Fitting a nanobody to a ribosome-associated protein from Negativicoccus succinicivorans

An exposed strand, a helix bearing both charged and nonpolar side chains, and a glycine-containing loop each ask different chemistry of a binder. All of them meet at this site on a ribosome-associated protein from Negativicoccus succinicivorans, and the problem is to cover its nonpolar surface without leaving polar groups cut off from both water and hydrogen-bond partners. Nothing here is measured: structures and outcomes alike are computed predictions.

The target sequence is: MREITIHTPFIALNELLKLAGVVGSGAEAKLLIRSGEVWVNGESCTVVRKKITVNDRVDVPDQGSFTVVSEA

The starting nanobody is: EVQLVESGGGLVQPGRSLTLSCAASGFTISDYIMGWYRQAPGKQRELVAAISSVASIKADSVKGRFTISRDNAKNSIYLQMNSLRPEDTALYYCARIGPYGGPNAADYWGQGTQVTVSS

Predicted complex (target, then binder):
Amino acid sequence: MREITIHTPFIALNELLKLAGVVGSGAEAKLLIRSGEVWVNGESCTVVRKKITVNDRVDVPDQGSFTVVSEA
Amino acid sequence: EVQLVESGGGLVQPGRSLTLSCAASGFTISDYIMGWYRQAPGKQRELVAAISSVASIKADSVKGRFTISRDNAKNSIYLQMNSLRPEDTALYYCARIGPYGGPNAADYWGQGTQVTVSS
């Protein structure tokens, strides 16, 4: 499981996937999320700009798992 | 013209620390995802850490030891490397990630700075 450190109250799901290298573009992120293959805290999420906050977990099959932590 | 200039590499003993710097010119770093990559002899280039305006991520192999940071006023990013190990020996590159992609879509690279960890 990889950790994503956020410097703000949240990171949008599509931005998380881009930063993590799961997708190469915003368009790819949108397609992947809309397909239902991205899971947030154990539930499939199709909201492209879902606000992901500290201690949330994002799972993408075959790409890995990510948890969000704060910098401080 | 876009330029990325790395510095701070060197020869160090295991367990020591180094700070890498990357000074950017020709663009504003706060508009991009910036990254540190490394390439050891005979291996593929790999992402070490990346940072955006809101978040950062690092490879599992450097978790707890390396920290990426940036200074928008100096238009620079940094890699603090603690508890260095021989396997961290590599040529370290600063990169700018294109606006359409994550760490695999770097569009500009620096020349690299060598880090050698040897007893």
């Amino acid at each position: 499981m990889r950790e994503i450190t956020i410097h703000t109250p949240f990171i949008a799901l599509n931005e998380l996937l881009k930063l993590a290298g799961v997708v190469g573009s915003g368009a790819e992120a949108k397609l992947l999320i809309r397909s239902g293959e991205v899971w947030v805290n154990g539930e499939s999420c199709t909201v492209v700009r879902k606000k992901i906050t500290v201690n949330d977990r994002v799972d993408v099959p075959d790409q890995g798992s990510f948890t969000v932590v704060s910098e401080a | 013209e876009v330029q990325l200039v790395e510095s701070g590499g060197g020869l160090v003993q295991p367990g020591r620390s180094l700070t890498l710097s990357c000074a950017a010119s020709g663009f504003t770093i706060s508009d991009y995802i910036m990254g540190w990559y490394r390439q050891a002899p005979g291996k593929q280039r790999e992402l070490v850490a990346a940072i955006s305006s809101v978040a950062s991520i690092k490879a599992d192999s450097v978790k707890g030891r390396f920290t990426i940071s940036r200074d928008n006023a100096k238009n620079s990013i940094y890699l603090q490397m603690n508890s260095l190990r021989p396997e961290d020996t590599a040529l370290y590159y600063c990169a700018r990630i294109g606006p359409y992609g994550g760490p695999n879509a770097a569009d500009y690279w620096g020349q690299g700075t060598q880090v050698t960890v040897s007893s």

Numbering runs sequentially along each chain and follows no antibody scheme. In the binder's CDR2 loop, Val54 and Ser56 form backbone-to-backbone hydrogen bonds with target His7 and Thr5, respectively. Binder Ala55 rests against target Ile6, and binder Ile57 sits among target Arg2, Ile4, Leu19, Ala20 and Phe66. Ile33 in CDR1 meets target Leu19, framework Lys63 forms a salt bridge with target Glu3, and CDR3 lies along the target loop from Gly21 to Ser25. Each round modifies the best design so far, called the incumbent, and is judged against it.

Round 1 combines A50M and S56N in CDR2, and predicted affinity stands far below that of the incumbent. Beforehand, binder Ala50 only grazes target Leu19, while Ser56 pairs with the backbone of target Thr5. Both side chains grow, and the variant cannot be placed reliably on the target, so neither replacement can be singled out.

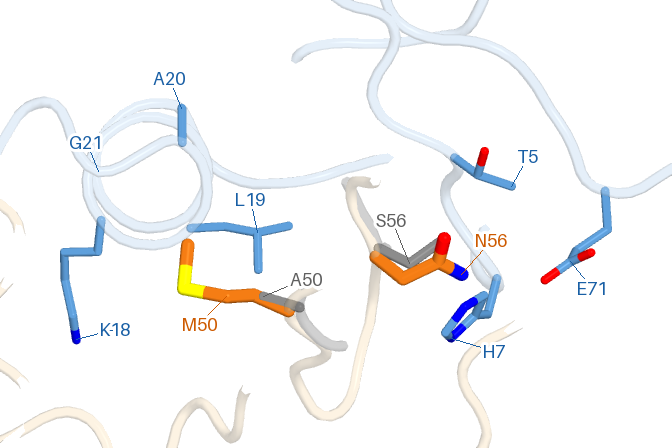
A50M and S56N are shown with old side chains in gray, new ones in orange, and target residues including Thr5, His7 and Leu19 in blue. The close-ups each come from a single predicted structure, whose polar contacts are dashed; some don't hold up in repeat predictions, and the text doesn't count them.

Round 2 makes G98T and Y100F in CDR3, and the pair enhances predicted affinity. Binder Gly98 has no lasting contact, whereas Thr98 brushes target Gly24. Phe100 also brushes Gly24 but lacks the backbone hydrogen bond that Tyr100 makes with target Ser25. Binder Gly101 loses its backbone bond to Gly24, and Pro103 trades target Leu19 for Val23. The loop may gain by settling into a better nonpolar fit, although the contacts do not clearly explain the result or separate the replacements. Both are carried forward.

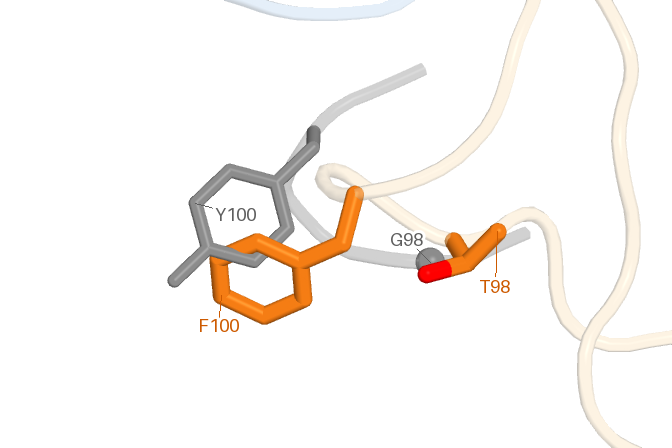
G98T and Y100F are shown with the old binder laid onto the new pose and no target residue near enough to draw.

Round 3 tries S56G with G101L, and modelled affinity falls sharply. In the incumbent, Ser56 pairs with target Thr5 and Gly101 has no persistent partner, while the variant yields no dependable pose. Glycine frees a backbone and leucine restricts it, so the pair may loosen CDR2 while straining CDR3.

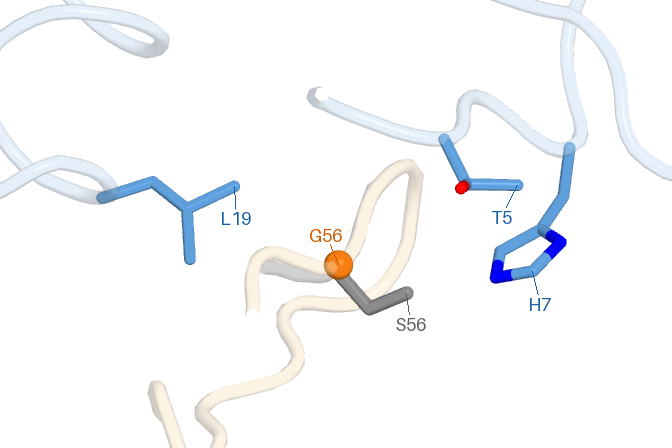
S56G is shown with target Thr5, His7 and Leu19.

In round 4, S56N together with N104D is predicted to strongly disfavor binding. Binder Ser56 starts beside target Thr5, and Asn104 lightly touches target Gly21. Aspartate keeps roughly the shape of asparagine but adds a negative charge, which could be costly beside an uncharged loop. The new complex is too uncertain to check that idea.

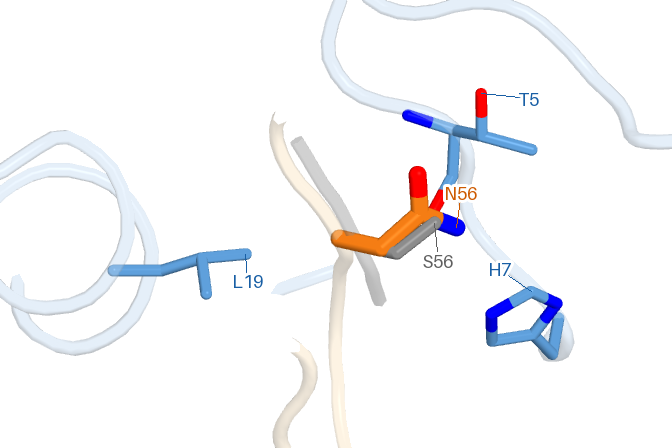
S56N is shown near target Thr5, His7 and Leu19, with the variant laid onto the earlier pose.

Round 5 pairs S56N with P99S, and computed affinity stands well below the incumbent's. Binder Pro99 skims target Lys18, Gly24 and Ser25, and no trustworthy contacts emerge for either new residue. Proline's ring restricts the backbone, so it may help shape CDR3 even while touching little.

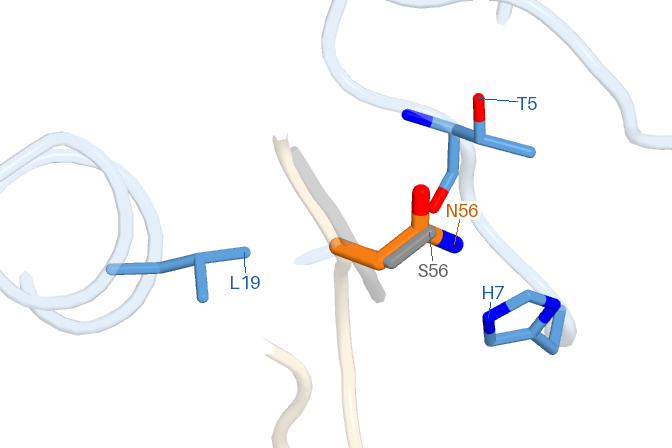
Target Thr5, His7 and Leu19 accompany S56N, with the variant overlaid on the earlier pose.

In round 6, the replacements V54L and P99S greatly reduce predicted affinity. Binder Val54 bonds to the backbone of target His7 and nestles against Thr8 and Ile11. Leucine is longer and lacks the branching near the backbone that suits valine to extended chains. That may matter, but the pose is unresolved, and losing Pro99 could be enough.

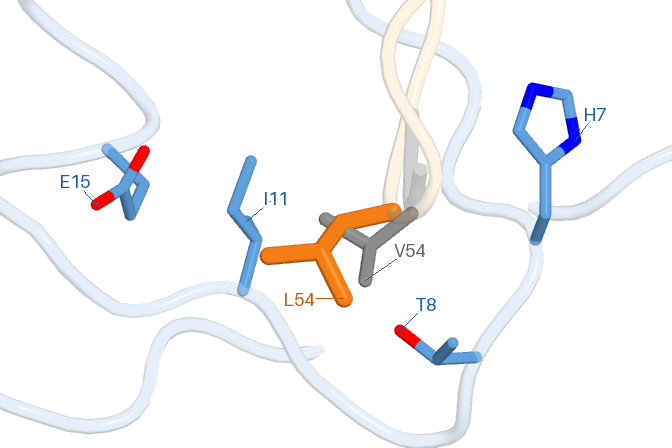
V54L is shown with target His7, Thr8, Ile11 and Glu15.

Round 7 introduces K58Y and P103S, and expected affinity falls steeply. The backbone of binder Lys58 hydrogen-bonds to target Arg2, while Pro103 lies against target Gly21, Val22 and Val23. Serine offers neither the rigidity nor the nonpolar surface of proline. This is a plausible cost, though the variant has no reliable pose and Tyr58 may contribute.

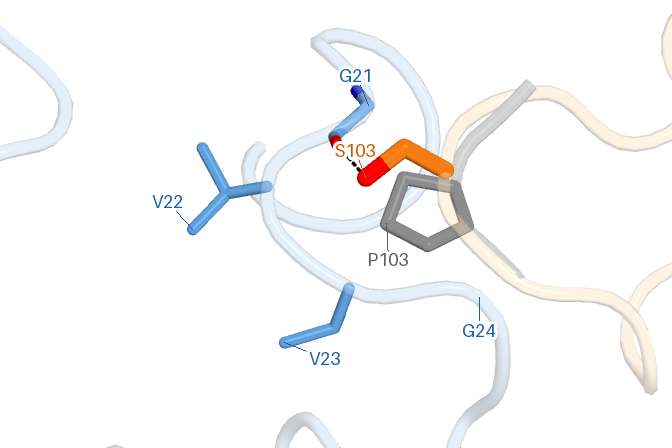
P103S is shown beside target Gly21, Val22, Val23 and Gly24.

In round 8, P99D and F100L within CDR3 heavily disfavor modelled binding. Both original residues make only glancing contacts around target Gly24, and the new ones cannot be located with confidence. Exchanging a rigid ring for a charge, and an aromatic ring for a smaller branched chain, perhaps disturbs the loop's own structure.

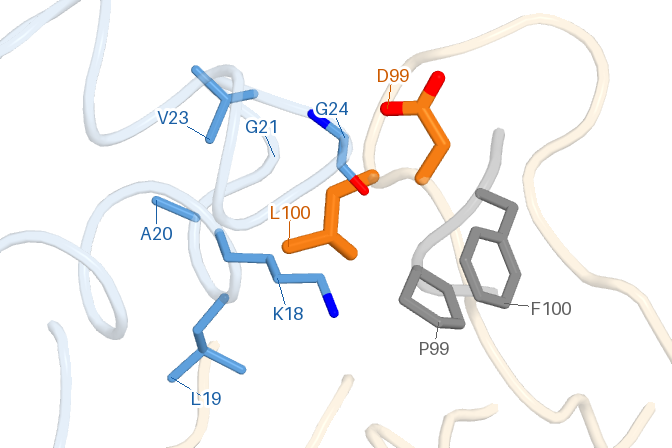
P99D and F100L are laid onto the earlier pose, near target residues including Lys18, Leu19, Val23 and Gly24.

Round 9 makes S56N alone, and predicted affinity stands above that of the incumbent. Binder Asn56 keeps the backbone pairing with target Thr5 and adds a hydrogen bond to target His7, presumably because its amide reaches farther than serine's hydroxyl. His7 also gains a contact with binder Ile51 and a hydrogen bond from the backbone of binder Ala55. S56N joins the incumbent.

This changes how the earlier pairs read. The variants of rounds 4 and 5 differ from this one only by N104D and P99S, respectively, so each of those is harmful in the predictions, at least alongside Asn56. A50M becomes the likelier cause in round 1, although CDR3 differs there.

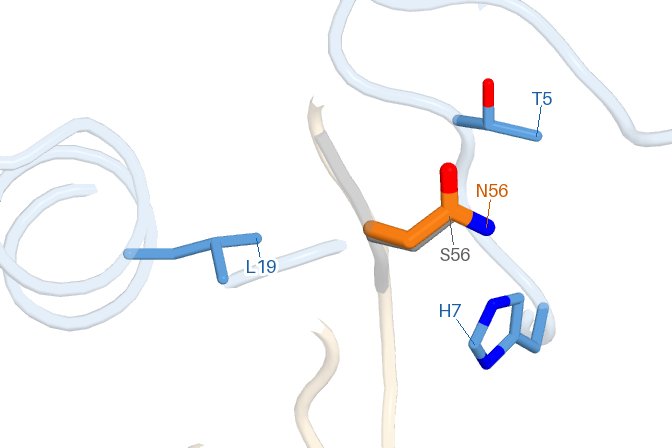
S56N is shown beside target Thr5, His7 and Leu19.

In round 10, the G101R replacement sharply reduces computed affinity. Binder Gly101 has no stable contact, and Arg101 merely brushes target Gly24, so contacts alone do not explain the loss. The loop may need a backbone turn that glycine adopts easily, or may lack room for a large side chain.

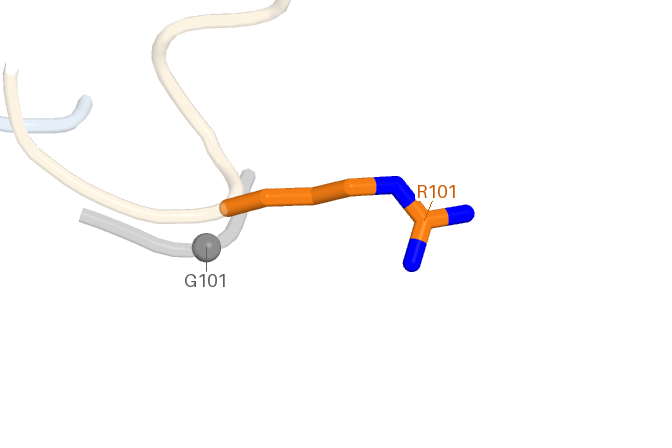
G101R is shown with no target residue near enough to draw.

Round 11 combines P99S and N104D, and predicted affinity falls a long way. Binder Pro99 lightly meets target Gly24 and Ser25, as Asn104 does target Gly21, and the variant finds no convincing placement. The result agrees with the earlier evidence against each replacement, and suggests that lightly contacting residues can still matter greatly.

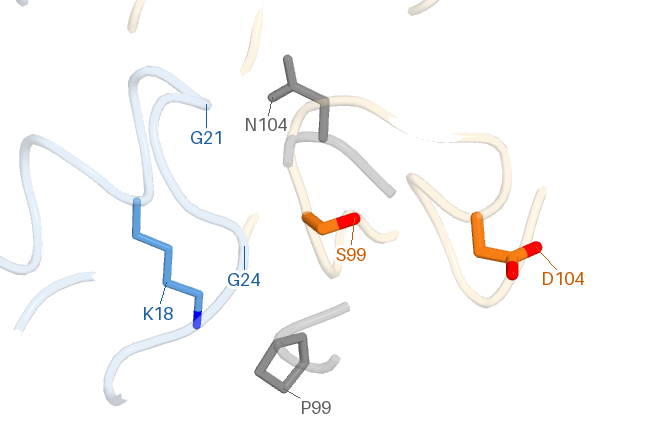
P99S and N104D are laid onto the earlier pose beside target Lys18, Gly21 and Gly24.

In round 12, I57T with G101R strongly disfavors predicted binding. Binder Thr57 keeps the contact with target Ile4 and hydrogen-bonds to target Arg2 and the Glu3 backbone, but gives up isoleucine's packing against Leu19, Ala20 and Phe66. Binder Arg101 grazes target Gly24, and Pro99 settles against it. Since G101R is damaging by itself, this round cannot establish threonine's share.

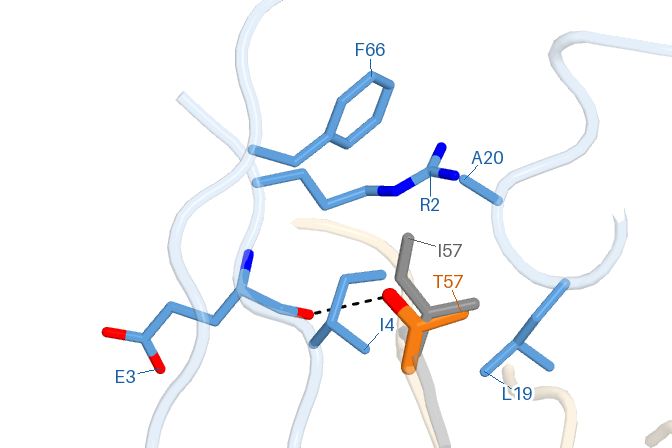
I57T is shown among target Arg2, Glu3, Ile4, Leu19, Ala20 and Phe66.

Round 13 pairs G101R with N104D, and modelled affinity stands far below the incumbent's. From positions that previously touch little, binder Arg101 forms a salt bridge with target Glu15, while Asp104 meets target Ser25 and bonds to the backbone of Gly26 and Ala27. Binder Asp60 also picks up target Met1 and Arg2. However, target His7 loses its contact with binder Ile51 and its hydrogen bonds with Ala55 and Asn56. The new polar contacts probably reflect a shifted fit that costs more than they repay.

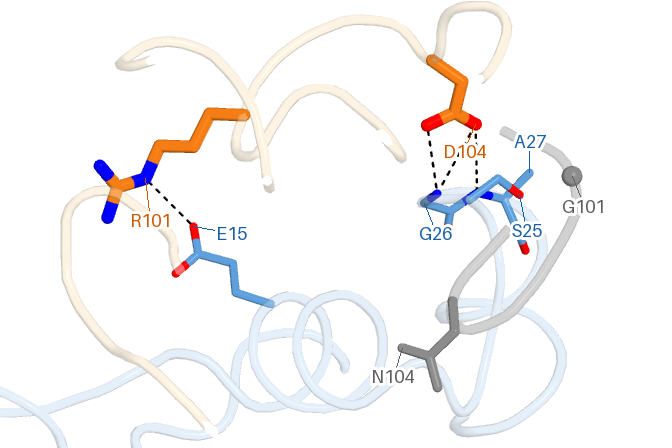
G101R and N104D are shown with target Glu15, Ser25, Gly26 and Ala27, with the old binder laid onto the new pose.

In round 14, the replacements K58M and G102N greatly reduce expected affinity. Binder Lys58 bonds to target Arg2 through its backbone, which methionine could in principle also do, and Gly102 just reaches target Gly24. With the new pose uncertain, the cause stays open, though losing a loop glycine is one candidate.

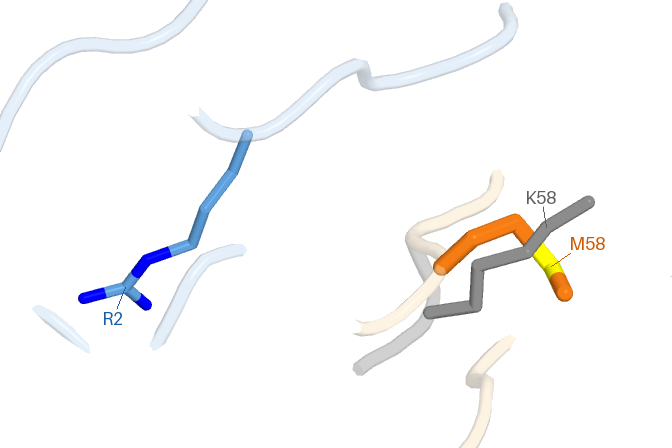
K58M is shown with target Arg2.

Round 15 tries Y32D with P99S, and computed affinity falls markedly. Tyr32 in CDR1 has no regular target contact, binder Pro99 skims target Gly24 and Ser25, and the variant cannot be positioned reliably. Because P99S is already implicated, little can be learned here about aspartate at position 32.

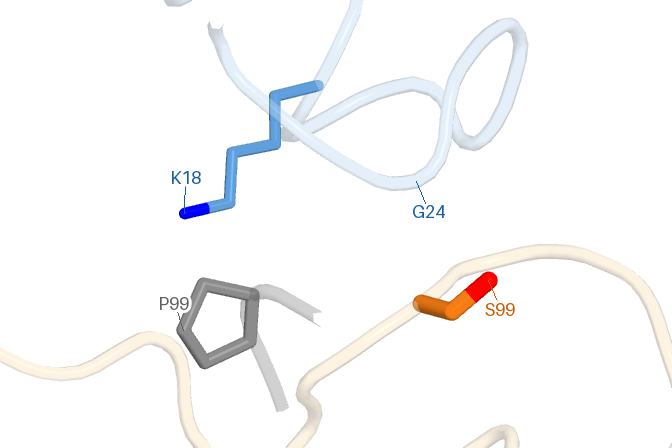
P99S is laid onto the earlier pose near target Lys18 and Gly24.

In round 16, I57T alone is predicted to disfavor binding. Binder Thr57 still lies against target Ile4 and Leu19 and adds a hydrogen bond to the Glu3 backbone, but the packing with Arg2, Ala20 and Phe66 disappears. Threonine branches like isoleucine but is shorter and polar, and its hydrogen bond apparently does not make up for the lost nonpolar contact. The loss is clear, though milder than with G101R added.

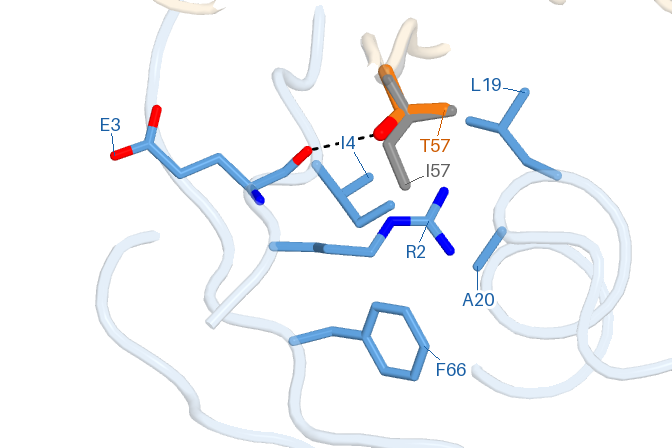
Target Arg2, Glu3, Ile4, Leu19, Ala20 and Phe66 are drawn around I57T.

Round 17 makes A55S, and predicted affinity stands far below that of the incumbent. Binder Ala55 rests on target Ile6 and bonds through its backbone to His7, whereas the serine variant has no dependable pose. A likely reading is that the added hydroxyl enters a tight, nonpolar space where it cannot replace its bonds to water.

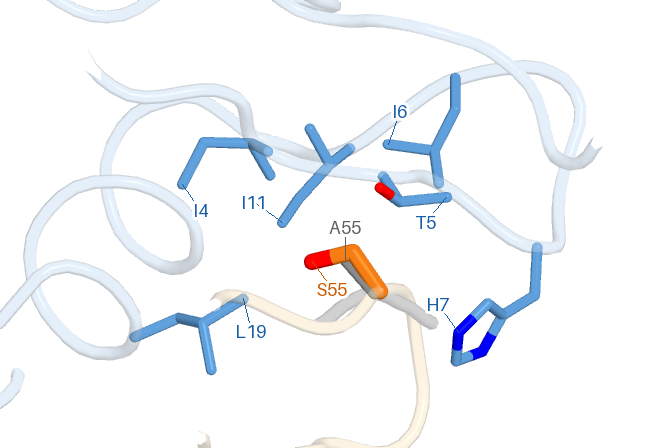
A55S is laid onto the earlier pose among target residues including Ile4, Ile6, His7, Ile11 and Leu19.

In round 18, the A55V replacement severely reduces modelled affinity. Alanine's contacts with target Ile6 and His7 again give way to an unresolved complex. Valine is nonpolar, so polarity cannot explain both results at binder position 55. Serine and valine are both larger than alanine, which makes limited room the simpler inference.

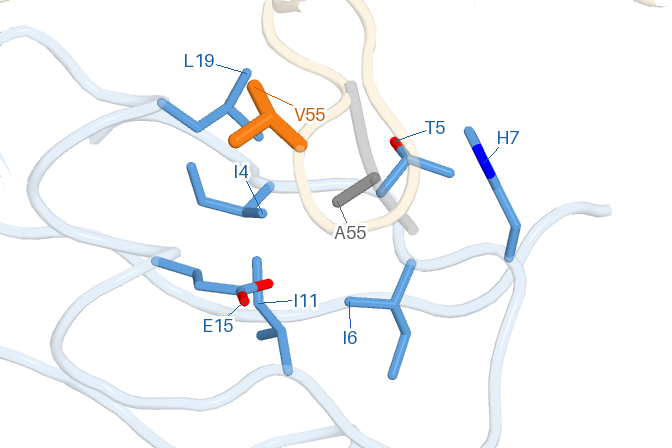
A55V is laid onto the earlier pose among target residues including Ile6, His7, Ile11, Glu15 and Leu19.

Round 19 makes I57K, and predicted affinity falls steeply. Binder Lys57 lies against target Leu19 and Ala20 and hydrogen-bonds to their backbones, but loses isoleucine's contacts with Arg2, Ile4 and Phe66. Binder Lys63 also stops packing against target Glu3. As with threonine, hydrogen bonds seem a poor exchange for filling this nonpolar patch, and a positive charge near target Arg2 may add to the cost.

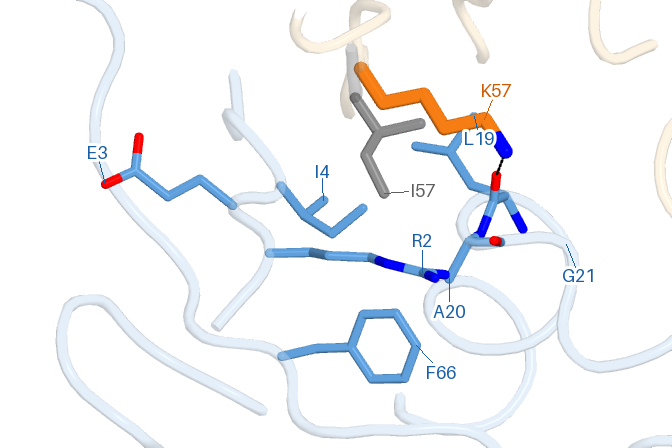
I57K is shown among target residues including Arg2, Ile4, Leu19, Ala20 and Phe66.

The best design overall comes from round 9 and carries S56N, G98T and Y100F. Its predicted binding is far better than that of the starting nanobody, and its interface is modelled with moderate confidence.

Its sequence is: EVQLVESGGGLVQPGRSLTLSCAASGFTISDYIMGWYRQAPGKQRELVAAISSVANIKADSVKGRFTISRDNAKNSIYLQMNSLRPEDTALYYCARITPFGGPNAADYWGQGTQVTVSS

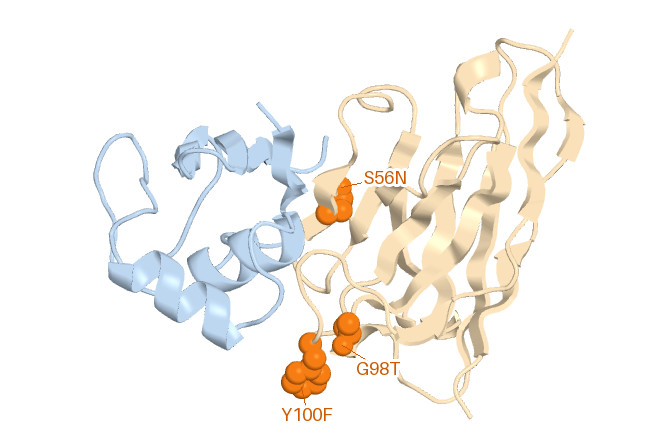
The whole final complex is shown with the target in pale blue, the binder in pale orange, and the side chains changed by S56N, G98T and Y100F as orange spheres.

The predictions favor a binder whose CDR2 carries the interface, pairing its backbone with target Thr5 and His7. They prefer a small alanine at binder position 55 against target Ile6, an asparagine at 56 that reaches target His7, and a nonpolar isoleucine at 57 among target Ile4, Leu19, Ala20 and Phe66. Binder Ile33, Ile51, Val54, Lys58 and Lys63 supply the surrounding contacts, although none is tested alone. In CDR3, the favored arrangement has Thr98 and Phe100 together, keeps Pro99, Gly101 and a neutral Asn104, and sets Pro103 against target Gly21 and Val23.

The predictions argue against enlarging binder position 55, putting a polar or charged side chain at 57, removing the proline at 99, adding bulk at 101 or placing aspartate at 104. New hydrogen bonds and salt bridges appear worthwhile here only when the CDR2 fit is preserved.